# Redesigning a minibinder against a 3CxxC-type domain

The target is a 3CxxC-type domain-containing protein from Protostomia, possibly just one domain of it. Its binding site combines a helix near the N terminus, a strand bearing arginine and cysteines, and a loop rich in hydrophobic residues.

Target sequence: MIGMEAVWYGEFLRLFQRYPQRWHLIPSGSRPGGNHWEEFRDGAKVRFCCQDCGHGWTSMKGRVMFWFFLDVFLSEGWILFQLFGQRCLKCNTNQFENAMWYPEEVVKVMTNVCNRMAEVYYGFPQCPQRSARRPGRPRNPHNRDLCQACFEGVCNER

Starting minibinder, 64 residues: MTREEKLLEKYGFYAIYLIEFYEEYKRTGSPYALDMFSFLIEALDGDSDITDEESVDKFFNMFS

Predicted starting complex, target first:
């Protein structure tokens, strides 16, 4: 999967190395089981391109979900994450294309989840969630039928 | 330094995707690989002149 996991992992390493417990970042295709996971979602402007026809589009509805948990007994922290896709309008396929994220948005998102994690487990003061770094008004309306995040109930937009 | 090492030094983990899309484009001519390569250069460097094979090769050869 070309979901840019290495880029997300790079920012994770930079931000999470300062904590006493060992933290892990793992891609996930779904919400993990159990009641102990903290949930965090964020979004940004992203680029898509259809692998079948080459149609490209920019969306303000790039979505990512994180689930994190600090296992105090094992001194291990776990962060699972899912990057959400969109279907190509022109090809009418069931395949969700993977989003390409701008570097500053990956930094913003990883900073936000790190700050939330630090608030929850390390007692730091609540930080305001940083907003998307790339402004824009897409010319096309958001199509919920093409959006994986809407299909899975994690997109707060129509 | 190799081309890959130069790209990694300048672009970090994004270099992995630049190389992957370059190789896919050279192998297949994929419009997808071209669009994604062009997008990454725009996102990383602020603009992109990437429109065809000549411009892709010119960019990549700067790191030879």
């Amino acid at each position: 999967m070309i979901g840019m996991e290495a880029v997300w992992y790079g920012e994770f390493l930079r931000l999470f190395q300062r904590y006493p417990q060992r933290w892990h970042l793992i891609p996930s295709g779904s919400r993990p089981g159990g009641n102990h996971w903290e949930e965090f979602r964020d979004g940004a402007k992203v680029r898509f391109c259809c692998q079948d026809c080459g149609h490209g589009w920019t969306s303000m509805k790039g979505r990512v979900m994180f689930w994190f948990f600090l296992d105090v007994f094992l001194s291990e922290g776990w962060i699972l994450f899912q990057l959400f896709g969109q279907r190509c309008l022109k090809c009418n396929t069931n395949q969700f294309e993977n989003a390409m994220w701008y570097p500053e948005e990956v930094v913003k998102v990883m900073t936000n989840v790190c700050n939330r994690m630090a608030e929850v487990y390390y007692g730091f003061p609540q930080c305001p969630q940083r907003s998307a770094r790339r402004p824009g008004r897409p010319r096309n309306p958001h199509n919920r039928d093409l959006c994986q995040a809407c299909f899975e109930g994690v997109c707060n937009e129509r | 330094m190799t081309r890959e090492e130069k790209l990694l030094e300048k672009y970090g983990f994004y270099a992995i995707y630049l190389i992957e899309f370059y190789e896919e484009y050279k192998r297949t001519g994929s419009p997808y690989a071209l669009d994604m390569f062009s997008f990454l250069i725009e996102a990383l460097d602020g603009d992109s002149d990437i429109t065809d094979e000549e411009s892709v090769d010119k960019f990549f050869n700067m790191f030879s």

On binder helix 2, F13, Y14 and Y17 gather around target V7. On helix 3, D35 forms a salt bridge with target R47, while M36, F39 and L40 meet target M100.

All structures and binding outcomes here are computational estimates, and none has been measured. Each trial is compared with the reference, the best design up to that point.

## Trial 1

With Y14L, F21K and A43Y, predicted affinity falls sharply. In the reference, Y14 touches target M4, V7 and P103 and hydrogen-bonds to the backbone of target W101, which leucine cannot do. Lysine also brings charge beside target M100, and tyrosine adds bulk beside target Y102. The variant cannot be placed reliably, so any of these may contribute.

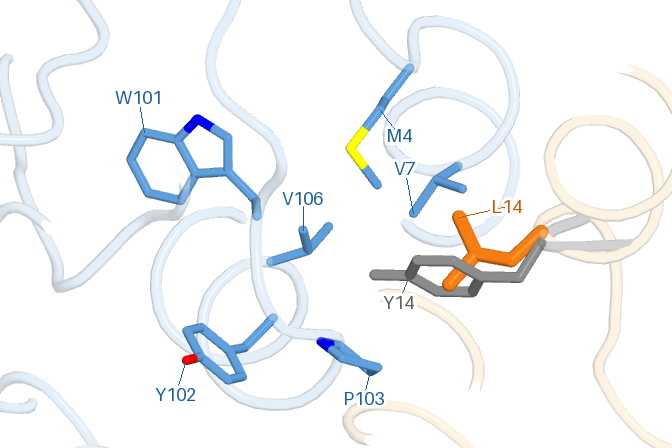
Y14L laid onto the reference pose, with the old side chain gray, the new one orange, and target residues including M4, V7, W101 and P103 blue. The close-ups each come from a single predicted structure, whose polar contacts are dashed; a bond that most other predictions lack is treated as absent in the text.

## Trial 2

F13N and E23K are favored by the calculation and enter the reference. F13 rested on target A6, V7 and G10. Asparagine gives up the glycine contact but hydrogen-bonds to the backbone of target A6, and the binder's A43 backbone gains a bond to target R134. Position 23 has no steady contact before or after, making N13 the likelier cause.

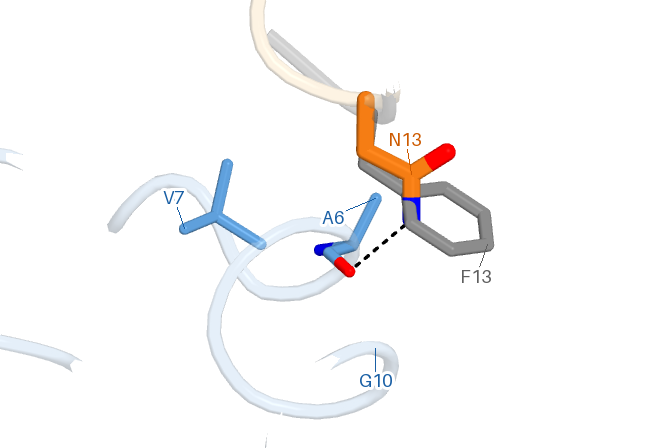
F13N beside target A6, V7 and G10.

## Trial 3

Y17W with A43V is far inferior by the score. Y17 lies against target M1, M4, A6 and V7 and hydrogen-bonds to the target backbone at E5 and A6. Tryptophan lacks its hydroxyl, while branched valine may crowd target Y102. No dependable pose is available to check either idea.

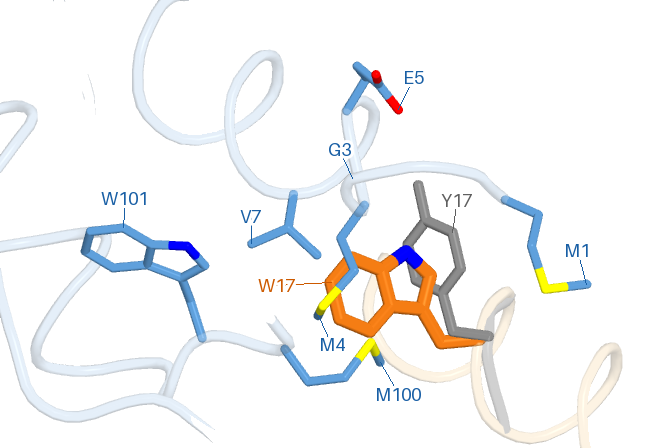
Y17W overlaid on the reference pose, near target M1, M4, E5 and V7.

## Trial 4

Y14V, M36I and F39W are expected to reduce affinity. V14 retains target V7 and P103 but loses target M4 and the bond to target W101. I36 keeps methionine's partners, and W39 adds target M4 and a hydrogen bond to target Y102. Binder F21 and L40 leave target M100. The losses apparently outweigh the gains.

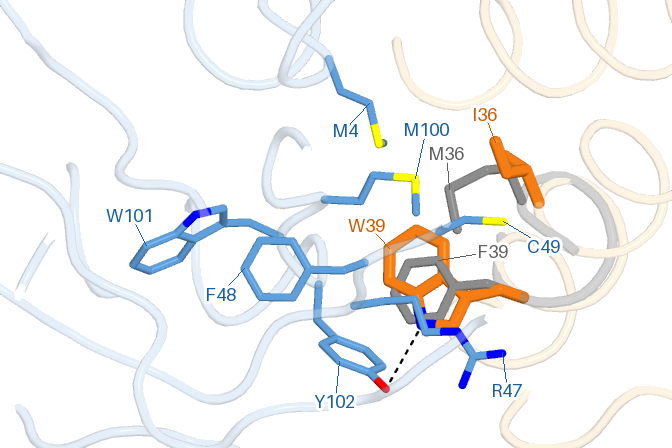
F39W and M36I among target M4, R47, C49, M100 and Y102.

## Trial 5

The calculation strongly disfavors E20F, Y32H and A43T, and finds no convincing placement. In the reference, E20 touches target M1, Y32 covers target C49 and Q51, and A43 meets target Y102. Histidine may cover its patch less well, and threonine may not fit where alanine did.

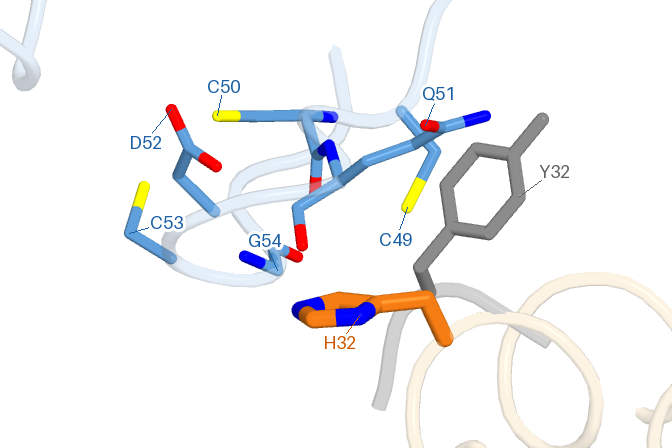
Y32H near target C49, C50 and Q51.

## Trial 6

After F21V, D35W and L40M, predicted affinity falls. W35 spreads over target R47, F48, C49 and M100 but forfeits the salt bridge. V21 only grazes target I2, and M40 stays on target M100. The binder shifts, moving N13's hydrogen bond from target A6 to G10. Broader packing may be a poor exchange for a charge pair.

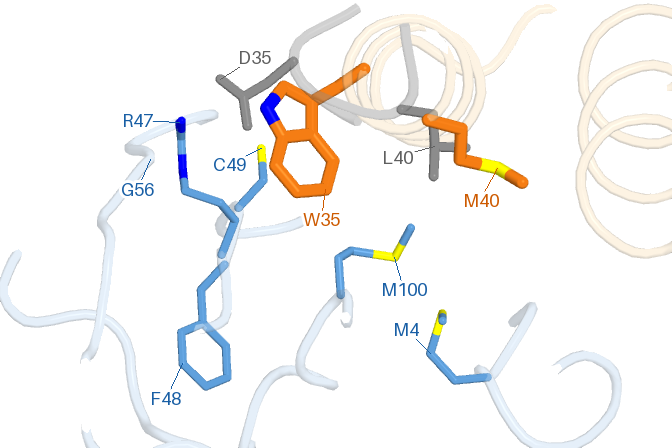
D35W and L40M with target R47, F48, C49 and M100.

## Trial 7

Y14R plus E42R is expected to reduce affinity greatly, and the pose becomes uncertain. R14 puts a charge where a ring lay among hydrophobic target M4, V7 and P103. E42 only brushed target Y102 and R134, but an arginine there could repel the latter.

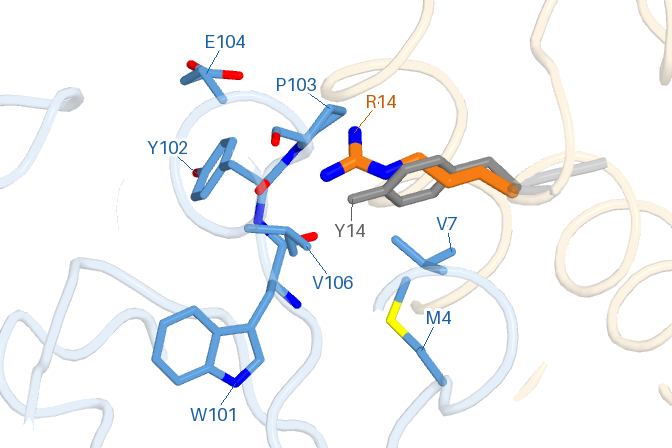
Y14R superimposed on the reference pose, beside target M4, V7, W101 and P103.

## Trial 8

Y14N, Y32N and A43S prove far inferior by the score. Small polar amides replace rings that contacted target V7 and P103 on one side of the site and target C49 and Q51 on the other. Lost packing is a plausible cause, though no trustworthy pose emerges and serine's share is unknown.

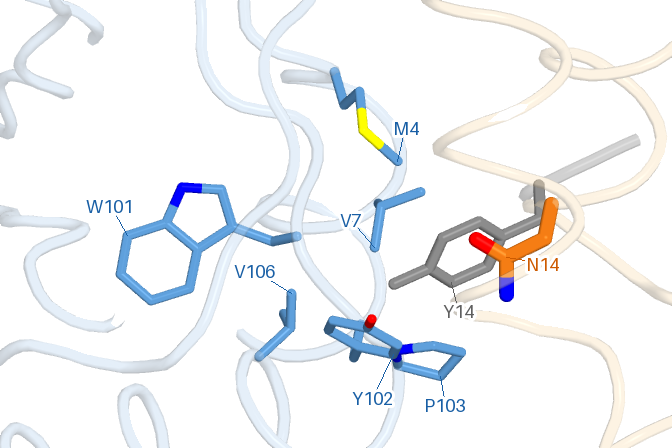
Y14N laid onto the reference pose, near target M4, V7, W101 and P103.

## Trial 9

With S48D, E54K and F60W, predicted affinity rises, and all three are carried forward. Binder position 48 lies in a loop, and 54 and 60 are in helix 4. None has a lasting target contact before or after, so the contacts do not explain the gain.

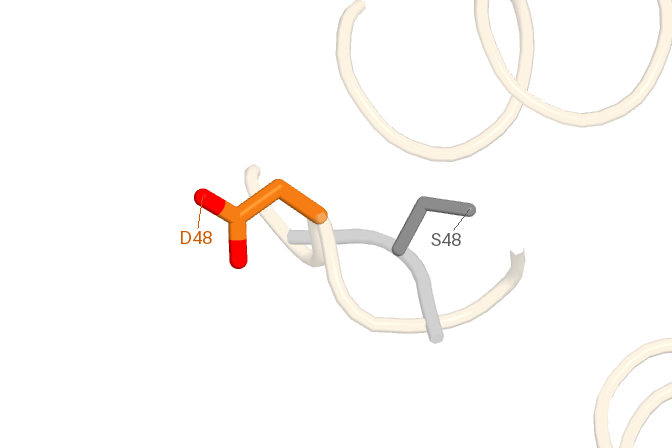
S48D, with no target residue close enough to draw.

## Trial 10

M36I, L40K and E42D are heavily disfavored by the calculation, leaving no reliable pose. M36 and L40 both met target M100, while E42 skimmed target Y102. Since I36 kept its contacts in trial 4, suspicion falls more on lysine's charge beside a hydrophobic methionine, although no change is isolated.

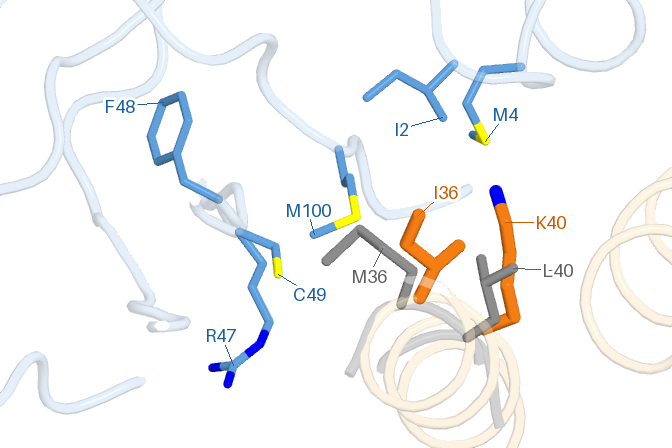
M36I and L40K near target M4, C49 and M100.

## Trial 11

N13K with F39Y makes predicted affinity fall steeply. Lysine replaces the short amide that bonded to target A6. F39 sat among target R47, M100, W101 and Y102, where an added hydroxyl might lack a partner. Both explanations are tentative, as the binder's placement is unresolved.

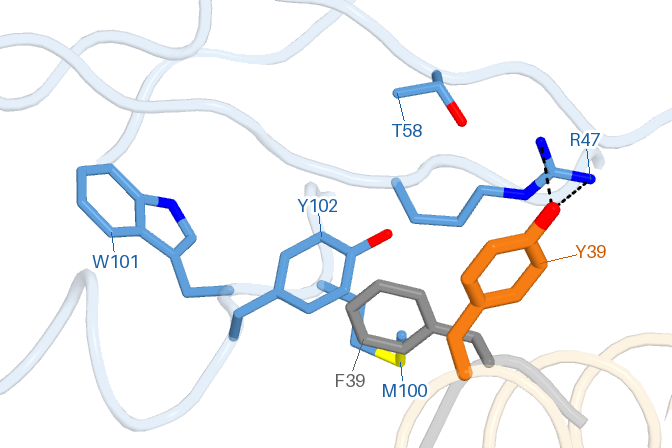
F39Y among target R47, M100, W101 and Y102.

## Trial 12

The pair M36I and F39V is far inferior by the score and yields no credible pose. Valine probably cannot fill phenylalanine's space between target R47 and Y102. Both new residues also branch close to the backbone, which generally suits a helix less well.

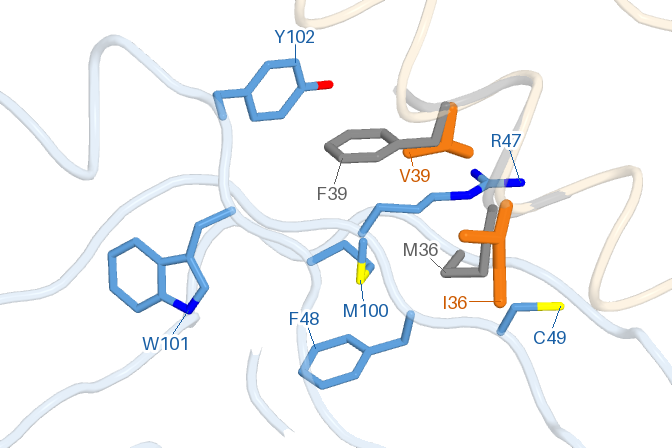
F39V and M36I overlaid on the reference pose, with target R47, C49, M100 and Y102.

## Trial 13

F21Y and F39L are expected to reduce affinity substantially, with no settled pose. F21 touched target M1 and M100, and tyrosine adds polarity there. Leucine keeps position 39 hydrophobic but removes its flat ring, hinting that shape matters against target R47, W101 and Y102.

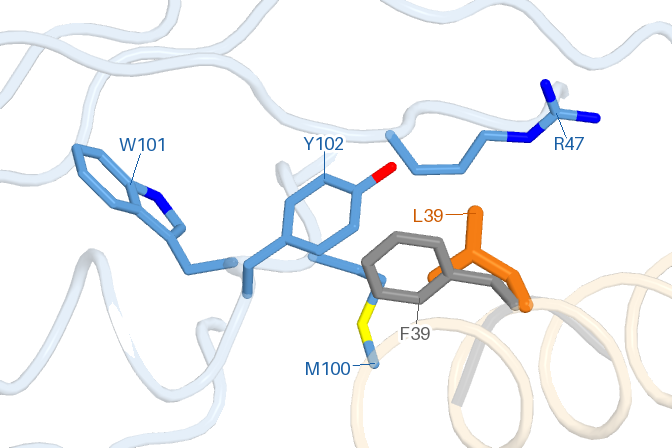
F39L placed on the reference pose, beside target R47, M100, W101 and Y102.

## Trial 14

For F39R, L40V and A43M, predicted affinity falls a long way. Arginine would bring positive charge next to target R47, valine has less reach toward target M100, and methionine needs more room beside target Y102. These are inferences from the reference, because the variant's pose is unclear.

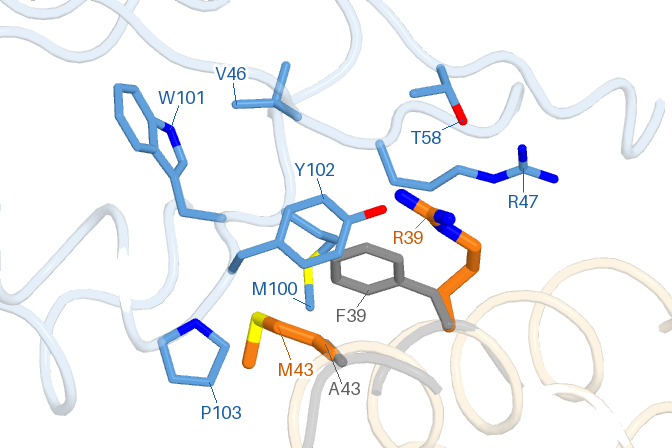
F39R and A43M laid onto the reference pose, near target R47, M100, Y102 and P103.

## Trial 15

Y32I, L40V and L44A are strongly disfavored by the calculation. Each shrinks a contacting side chain: Y32 lay on target C49 and Q51, L40 on target M100, and L44 on target P103. Thinner packing along helix 3 may explain why no firm pose is found.

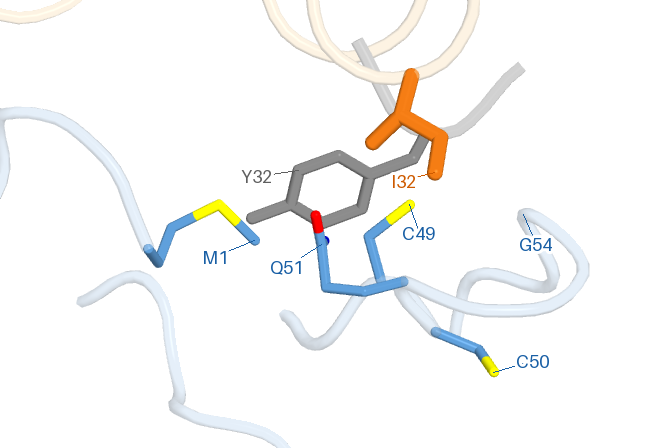
Y32I beside target C49, C50, Q51 and G54.

## Trial 16

Together, N13F, Y14W and E20F are inferior by the score. W14 reaches additional target residues, Y102 and V106, but the backbone hydrogen bonds to target A6 and W101 disappear. Position 20 moves from target M1 to I2, and F21 loses its contacts. Larger rings seem not to compensate for well-placed polar groups.

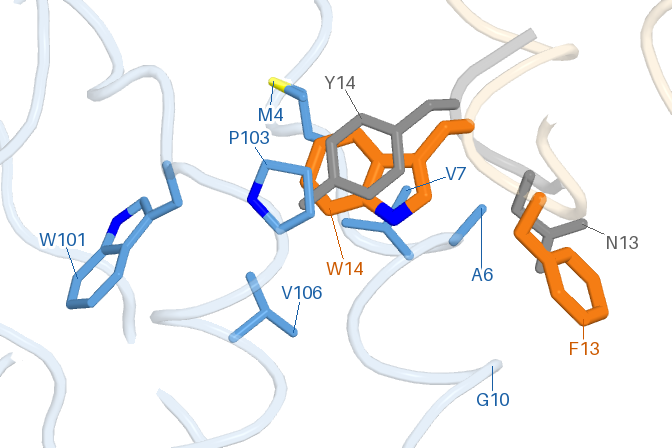
Y14W and N13F with target A6, V7, G10, W101 and P103.

## Trial 17

M36Y, D47T and M62K are expected to enhance affinity, and they join the reference. Y36 keeps target M100 and exchanges target C49 for M4, linking two parts of the site. E42 settles against target Y102, while F21 and L40 lose their contacts. Binder positions 47 and 62 make no steady contact, so Y36 is the likeliest contributor, though it is not tested alone.

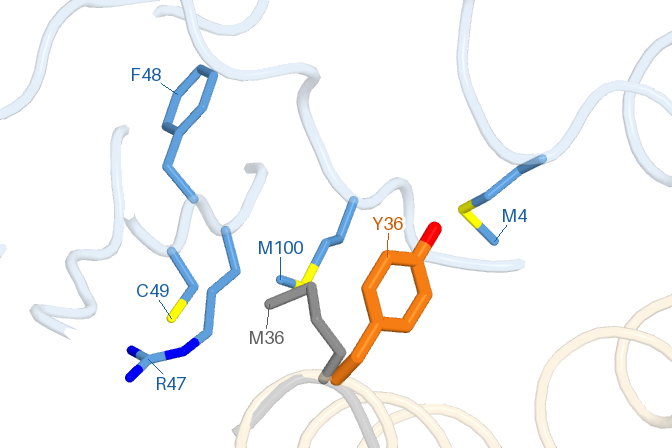
M36Y among target M4, R47, C49 and M100.

## Trial 18

With D35A and A43D, predicted affinity falls markedly and the pose is in doubt. Alanine cannot form the salt bridge to target R47. Aspartate puts charge where a methyl group met target Y102, and nearby target R134 evidently does not rescue the combination.

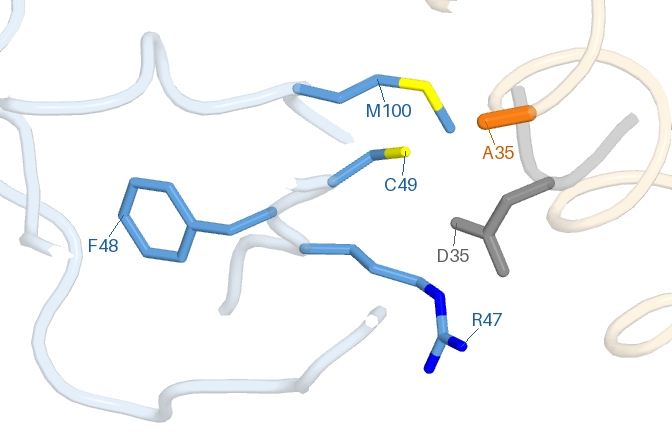
D35A near target R47, F48, C49 and M100.

## Trial 19

N13L and A43L come out far inferior by the score, without a dependable pose. L13 cannot reproduce asparagine's hydrogen bond to target A6. L43 may push helix 3 away from target Y102 and disturb its backbone bond to target R134.

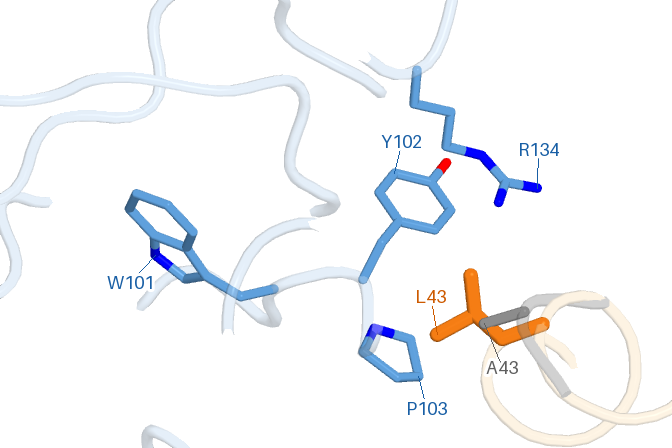
A43L beside target W101, Y102, P103 and R134.

## The final design

The best design comes from trial 17 and carries F13N, E23K, M36Y, D47T, S48D, E54K, F60W and M62K. Its predicted affinity is far above that of the start, and its interface is modelled with confidence.

Final sequence: MTREEKLLEKYGNYAIYLIEFYKEYKRTGSPYALDYFSFLIEALDGTDDITDEKSVDKFWNKFS

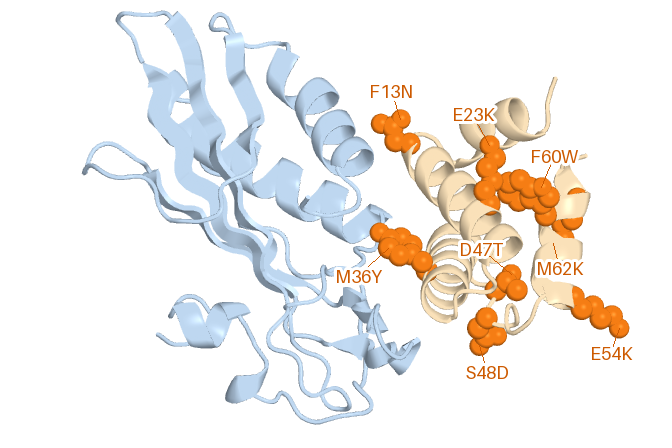
The final complex, with the target pale blue, the binder pale orange, and side chains that differ from the start as orange spheres.

## What this target wants

On binder helix 2, the predictions favor side chains that both pack and hydrogen-bond to the target backbone: N13 to target A6, Y14 to target W101, and Y17 to target E5 and A6.

On helix 3, they favor aromatic rings, with Y32 over target C49 and Q51, Y36 between target M4 and M100, and F39 against target R47 and M100 through Y102. Acidic residues complement the target's arginines: D35 pairs with target R47, and in the final model E42 pairs with target R134 and hydrogen-bonds to target Y102. Position 43 appears to need alanine, since every variant replacing it fares far worse.

The predictions argue against trading these hydrogen bonds and salt bridges for bulk, shrinking the rings, or placing charge at hydrophobic contacts. Because every trial combines changes, these preferences are inferred from the overall pattern and remain uncertain for any single position.